Interviewer: How does an antibody grip a mostly helical surface where acidic and basic side chains sit among exposed hydrophobic ones? That is the problem posed by this ABM domain-containing protein from Alphaproteobacteria.

The target is: MICRYAFFVGTVREGMDEAMRDYVMETMLPLWRRFDGAEQVRVLFGVEQDPDGDPIPLVLAISYQDEAAMNKALESPARYEAKELLPGFFERFLDGHLLHYVMEINSFEPDRS

The starting Fv, numbered sequentially along each chain, is: VH: EVQLVQSGAEVKKPGASVKVSCKASGYTFTYRVMHWVRQAPGQGLEWIGGIYIGIDYAVYRRKFQGRVTMTADTSTSTVYMELSSLRSEDTAVYYCARSGGGAPIGVWGQGTLVTVSS VL: DVQVTQSPSSLSASVGDRVTITCRSSQSIKDYGGFDELSWYLHKPGKAPQLLIYEASKRASGVPDRFSGSGSGTDFTLTISSLQPEDFATYYCMQGVDLIYTFGQGTKVEIK

In silico complex, binder last:
Amino acid sequence: MICRYAFFVGTVREGMDEAMRDYVMETMLPLWRRFDGAEQVRVLFGVEQDPDGDPIPLVLAISYQDEAAMNKALESPARYEAKELLPGFFERFLDGHLLHYVMEINSFEPDRS
Amino acid sequence: EVQLVQSGAEVKKPGASVKVSCKASGYTFTYRVMHWVRQAPGQGLEWIGGIYIGIDYAVYRRKFQGRVTMTADTSTSTVYMELSSLRSEDTAVYYCARSGGGAPIGVWGQGTLVTVSS
Amino acid sequence: DVQVTQSPSSLSASVGDRVTITCRSSQSIKDYGGFDELSWYLHKPGKAPQLLIYEASKRASGVPDRFSGSGSGTDFTLTISSLQPEDFATYYCMQGVDLIYTFGQGTKVEIK
């Protein structure tokens, strides 16, 4: 299992936090949910962070069985549709940029002894 | 099937305005950007701007800033481009266009000839 | 703004010829994922432009395999391996890495 994280790094434009969250959930999320081969789609909104860190108001996390499944999703029509919306998203809501990290998932239950 | 159907040809005098419509069908109108591109006689293709319909926000090429306005009517799935203070060099075929085939501009309307003459 | 410049501005060729058109951007047009945001279009008088190539090298649906794109970063090439009668047209490259889209000046391919 792997996850491709998209970190939306930057400052939400003044007064735009609620509008940005609504746009993400109502318009962008339906496109992200159509990525072929995705196992899980998570939308993460920033709540709190270390004061010295870069601001990250939004993270998209999509998990896949393996790298082949991820690559197939990245070539799908839904990915191109979502990509088209990014320039307008940054212009309207976020003074920032996008970073991607692909990470291996190892999941464990907490110890409740 | 995706279709973009534009309004008919226009003849205008210098100093007037023109408003070209583009009716979209076959897809979710608010999820897409609508672009406008023109070609003057003997000239190449020129991007004018685009409207992000879902957030009602338009971006224009600097050359057209102040003379162009793009709007959308979601109830009719129609985009409008209005160009004001027309000059003879604005004579062109105007296309609306949307992303398609993986490219940002891949589905085109049929074009609208705007002629500016005295 | 990113500018793109095509070369040549026109050329004459015969059916069956190999044709090469170049496009150069004023800066890198790679997006956040490392994809080159360059497209190629074919345009004939009285018709809407037709998409041929996107992301520098990917052929659009229904486009014959004689059309190919190559290049990366700032330098790009459209190749027609064996020119057909329907290929006499004007060809444009277009960059799309930012909010402002830019077409090249065009290359007119004429019958010799």

Designer: The structures and binding outcomes here are all predictions, with no measurements behind them.

Interviewer: VH Y52, in CDR-H2, rests against target G88 and hydrogen-bonds to its backbone. Does Y52L make the binder stick better?

Designer: No, predicted binding is worse. No reliable pose emerges, but leucine may be a poor substitute for a flat ring lying over glycine.

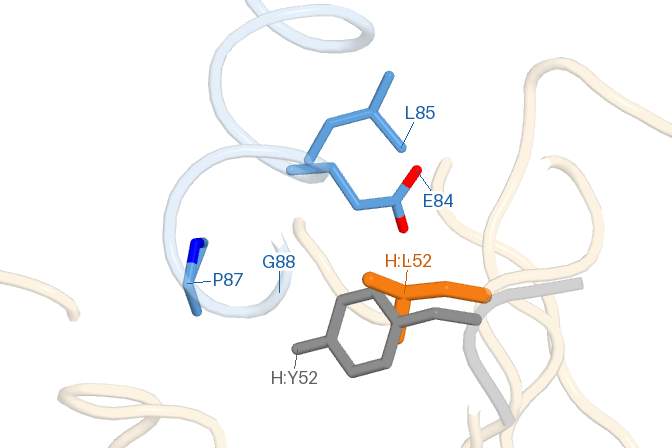
VH Y52L beside target E84, L85, P87 and G88, with the old side chain gray, the new one orange and target residues blue. Only one of the repeated predictions is pictured each time, with dashes for its possible hydrogen bonds; the text counts only contacts that most of the models share.

Interviewer: VH V33, in CDR-H1, touches target E84. After V33H, does the binder attach better?

Designer: No, it is predicted to attach less well. Its placement is uncertain, so crowding by the larger histidine is only a guess.

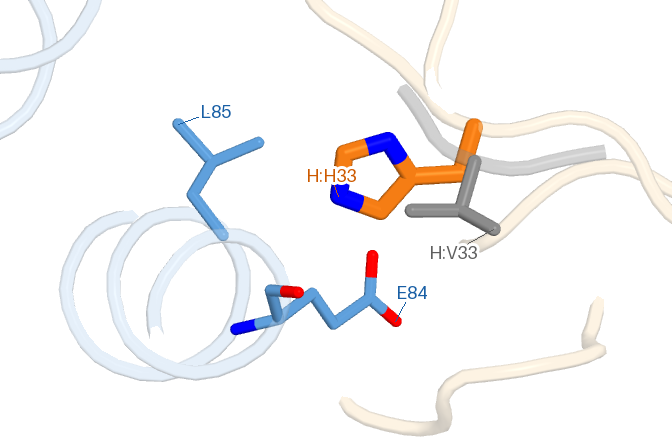
VH V33H with target E84 and L85.

Interviewer: VH Y31 in CDR-H1 contacts target T27 and L31, while VH I55 in CDR-H2 meets target Y23, R92 and F93. How does Y31S/I55Q affect engagement?

Designer: It weakens predicted engagement and leaves the pose unresolved. Both changes give up hydrophobic surface, a plausible cost, but neither can be blamed alone.

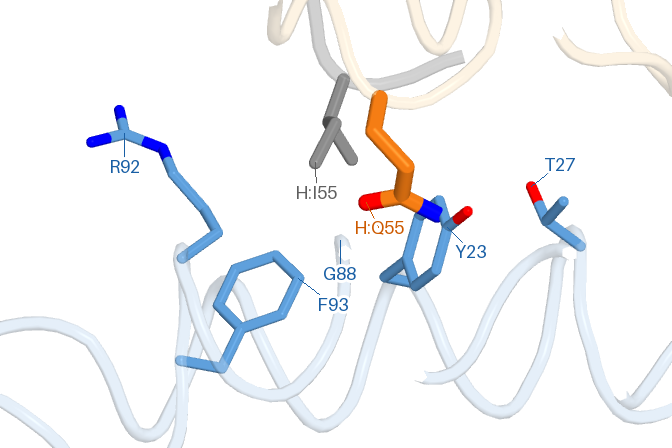
VH I55Q, overlaid on the earlier design's pose, with target Y23, T27, G88, R92 and F93.

Interviewer: Back at VH Y52, over target G88, does Y52F improve binding?

Designer: No, computed binding stays roughly where it was, so tyrosine remains. Phenylalanine loses the hydrogen bond but lies against target L85, P87 and G88. Set beside leucine, this suggests the ring matters more than the hydroxyl.

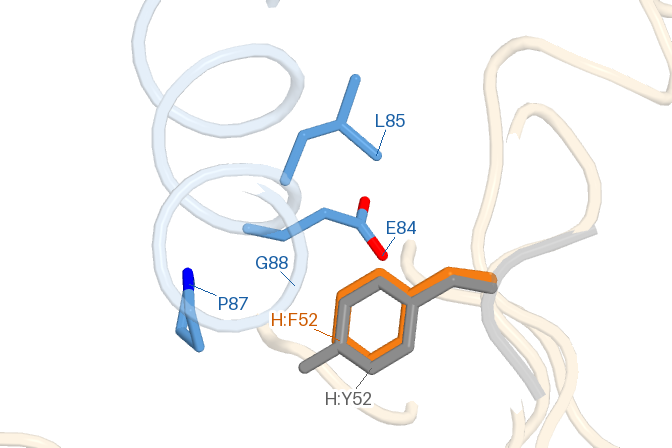
VH Y52F with target E84, L85, P87 and G88.

Interviewer: VL E55, in CDR-L2, touches target Y80 and forms a salt bridge with target K83. Does E55F give better attachment?

Designer: No, modelled attachment is poorer. There is no dependable structure to inspect, but phenylalanine cannot pair with lysine's charge as glutamate does, which may explain the loss.

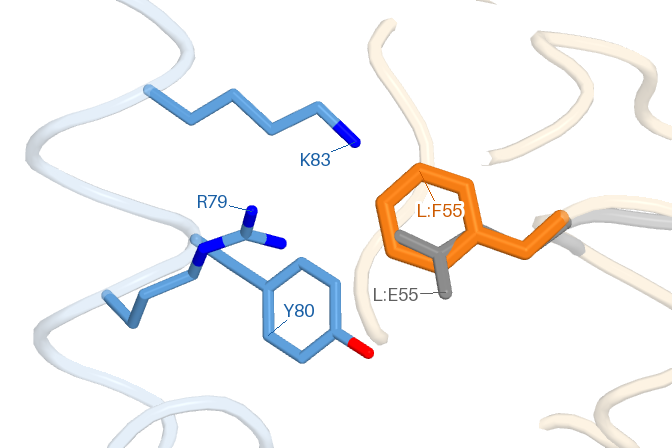
VL E55F, overlaid on the earlier design's pose, with target R79, Y80 and K83.

Interviewer: In the same loop, VL K58 hydrogen-bonds to target Y80. What does K58Y do to engagement?

Designer: Predicted engagement is about unchanged, and lysine stays. The tyrosine leans on target E75 instead. Polar contacts are both gained and lost across VH, perhaps cancelling out.

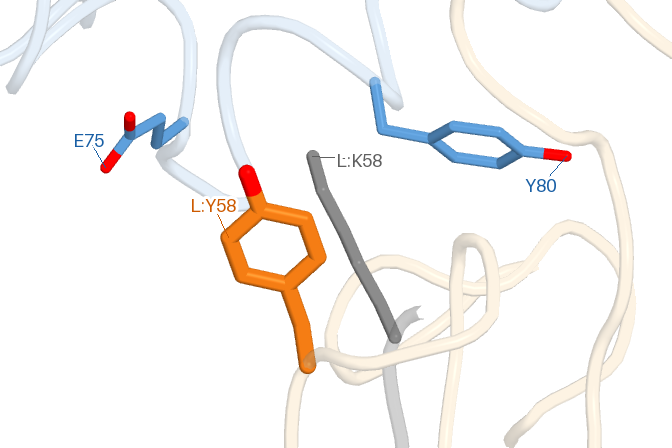
VL K58Y with target E75 and Y80.

Interviewer: VH Y57, in CDR-H2, lies against target E91 and R92 and hydrogen-bonds to that glutamate. Does Y57N make the binder stick better?

Designer: No, expected binding is much the same, so the change is not kept. Asparagine gives up the packing but still hydrogen-bonds to target E91. This ring seems dispensable, although contacts also shift elsewhere.

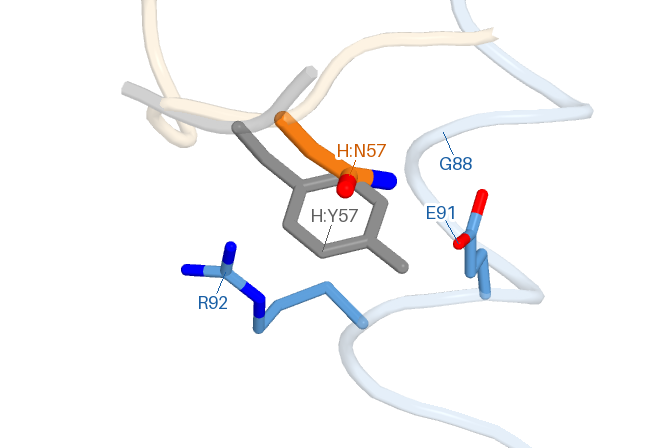
VH Y57N with target G88, E91 and R92.

Interviewer: VH Y52R puts arginine in place of the ring on target G88. Does the binder attach better?

Designer: No, it attaches less well in the prediction, with no trustworthy pose. Since leucine also loses ground and phenylalanine does not, I infer a preference for an aromatic side chain.

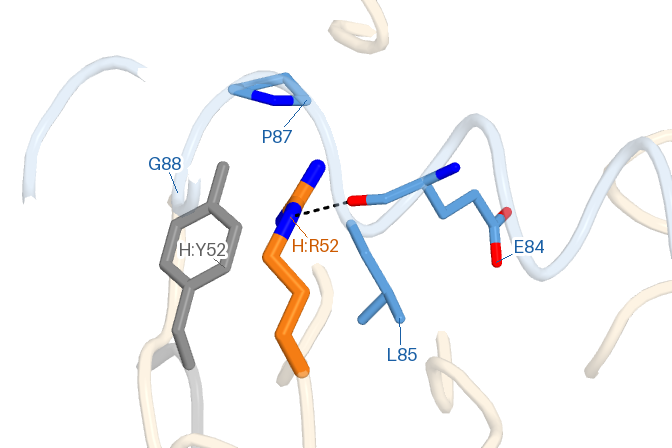
VH Y52R with target E84, L85, P87 and G88.

Interviewer: VL L99, in CDR-L3, contacts target P87 and E91. How does L99V alter engagement?

Designer: It greatly strengthens predicted engagement, and this becomes the best design so far. Valine touches the same residues, so those contacts do not explain the gain. A shorter side chain may simply fit more easily against the helix.

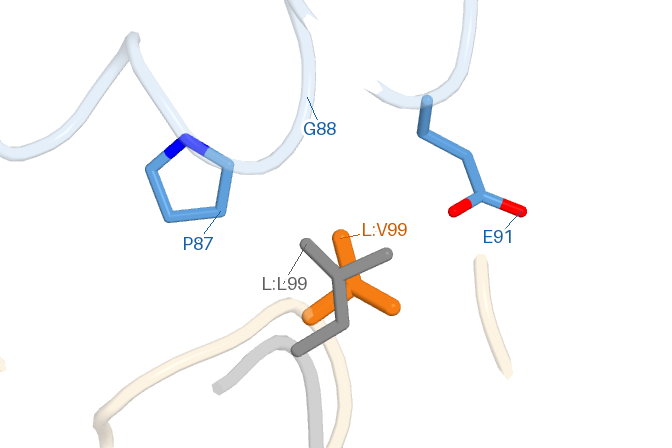
VL L99V with target P87, G88 and E91.

Interviewer: With VL L99V carried forward, does V33P, at the VH valine touching target E84, improve binding?

Designer: No, it makes computed binding worse. Proline still touches target E84, but VH Y31 loses a contact with target P30, and VH Y52 trades target L85 for P87. Histidine also fares worse here, so valine's shape may help seat the surrounding loops.

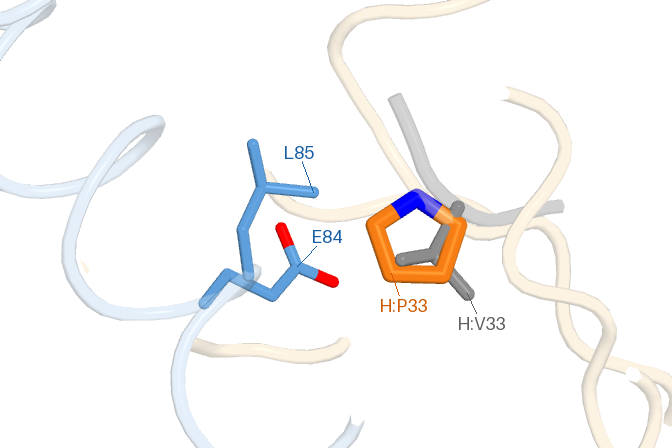
VH V33P with target E84 and L85.

Interviewer: VH S99, in CDR-H3, hydrogen-bonds to target E84. After S99G, is attachment better?

Designer: Yes, predicted attachment is better, and the change joins VL L99V in the best design so far. Glycine only grazes target E84, which now hydrogen-bonds to the backbone of VH V33. Removing the serine side chain may let the glutamate settle against that backbone.

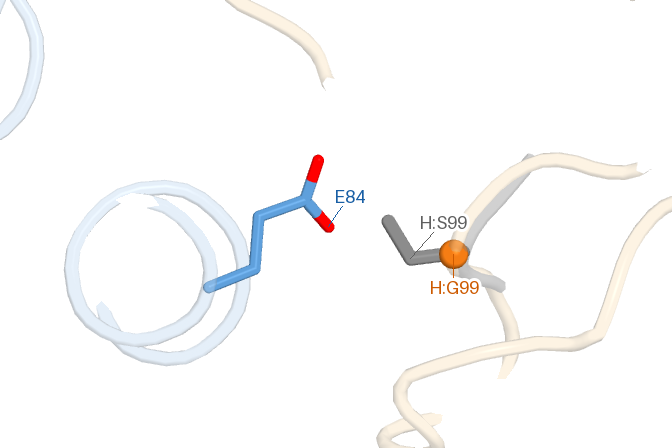
VH S99G with target E84.

Interviewer: VH I55 still sits against target Y23, R92 and F93. How does I55P affect engagement?

Designer: It weakens modelled engagement sharply. Proline keeps target Y23 and R92 but loses F93, and the bond between the VH V33 backbone and target E84 disappears. Isoleucine's hydrophobic reach probably matters, and proline may also distort the loop.

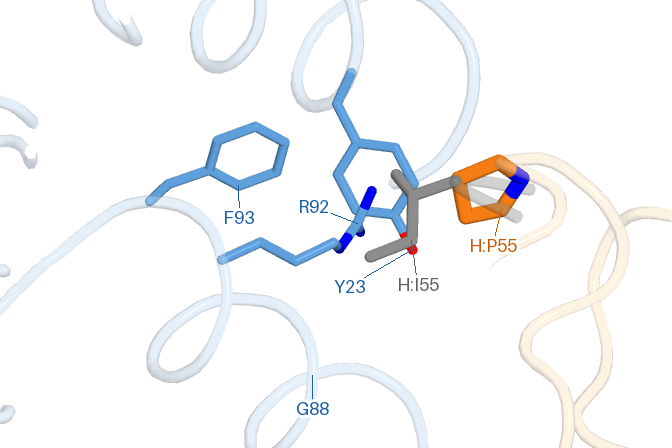
VH I55P with target Y23, G88, R92 and F93.

Interviewer: In CDR-L1, VL G33 just brushes target H100, and VL F35 rests on target R79. Does G33E/F35D make the binder stick better?

Designer: Yes, it improves predicted binding, and both changes enter the best design so far. VL E33 forms a salt bridge with target R79 and contacts K83, L86 and H100, while VL D35 pairs with target R79 and K83. Acids plausibly suit this basic patch, though the credit cannot be divided between them.

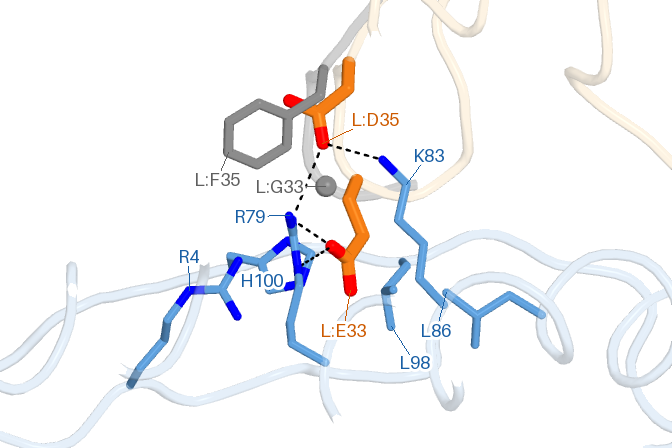
VL G33E/F35D with target R4, R79, K83, L86, L98 and H100.

Interviewer: VH I55E/VL D98Y replaces the isoleucine on target Y23, R92 and F93, and a CDR-L3 aspartate that scarcely reaches target P87. Does the binder attach better?

Designer: No, it is predicted to attach far less well. VH E55 gains a salt bridge with target R92 but loses F93, while VL Y98 still hardly meets target P87. VH Y57 also lets go of target E91, and VL Y54 of target Y80. Losing F93 echoes the proline variant, but either change could contribute.

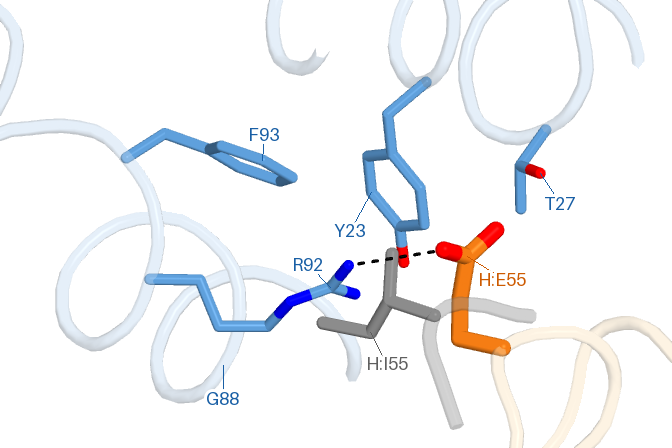
VH I55E with target Y23, T27, G88, R92 and F93.

Interviewer: Which design ranks highest overall?

Designer: The one combining VH S99G with VL G33E/F35D/L99V. It is predicted to bind far better than the start, with a confidently modelled interface.

Its sequence is: VH: EVQLVQSGAEVKKPGASVKVSCKASGYTFTYRVMHWVRQAPGQGLEWIGGIYIGIDYAVYRRKFQGRVTMTADTSTSTVYMELSSLRSEDTAVYYCARGGGGAPIGVWGQGTLVTVSS VL: DVQVTQSPSSLSASVGDRVTITCRSSQSIKDYEGDDELSWYLHKPGKAPQLLIYEASKRASGVPDRFSGSGSGTDFTLTISSLQPEDFATYYCMQGVDVIYTFGQGTKVEIK

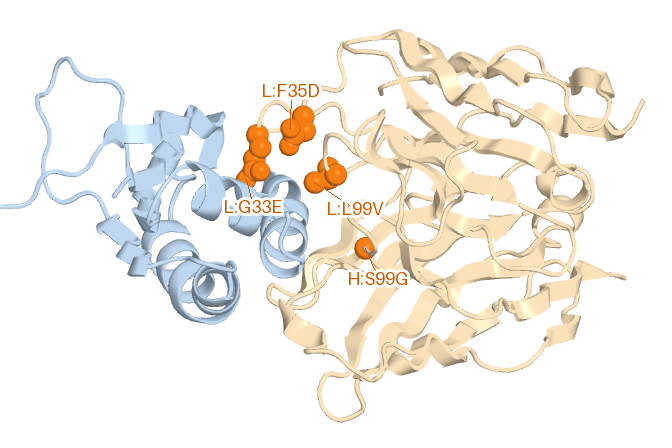
The whole final complex, with the target pale blue, the binder pale orange and side chains that differ from the start as orange spheres.

Interviewer: What does this target want from a binder?

Designer: The predictions favor acidic side chains around target R79 and K83, supplied by VL D31, E33, D35, E37 and E55. They also favor an aromatic ring at VH 52 over target G88, isoleucine at VH 55 reaching target F93, and valine over leucine at VL 99. Around target E84, they prefer valine at VH 33 and glycine at VH 99, with VH R32 providing a salt bridge. VH Y31 covers target T27, P30 and L31, though no variant isolates its contribution. VH 57 tolerates asparagine and VL 58 tyrosine, without gain.

The changes to avoid are leucine or arginine at VH 52, histidine or proline at VH 33, phenylalanine in place of the acid at VL 55, and proline, or probably a polar side chain, at VH 55.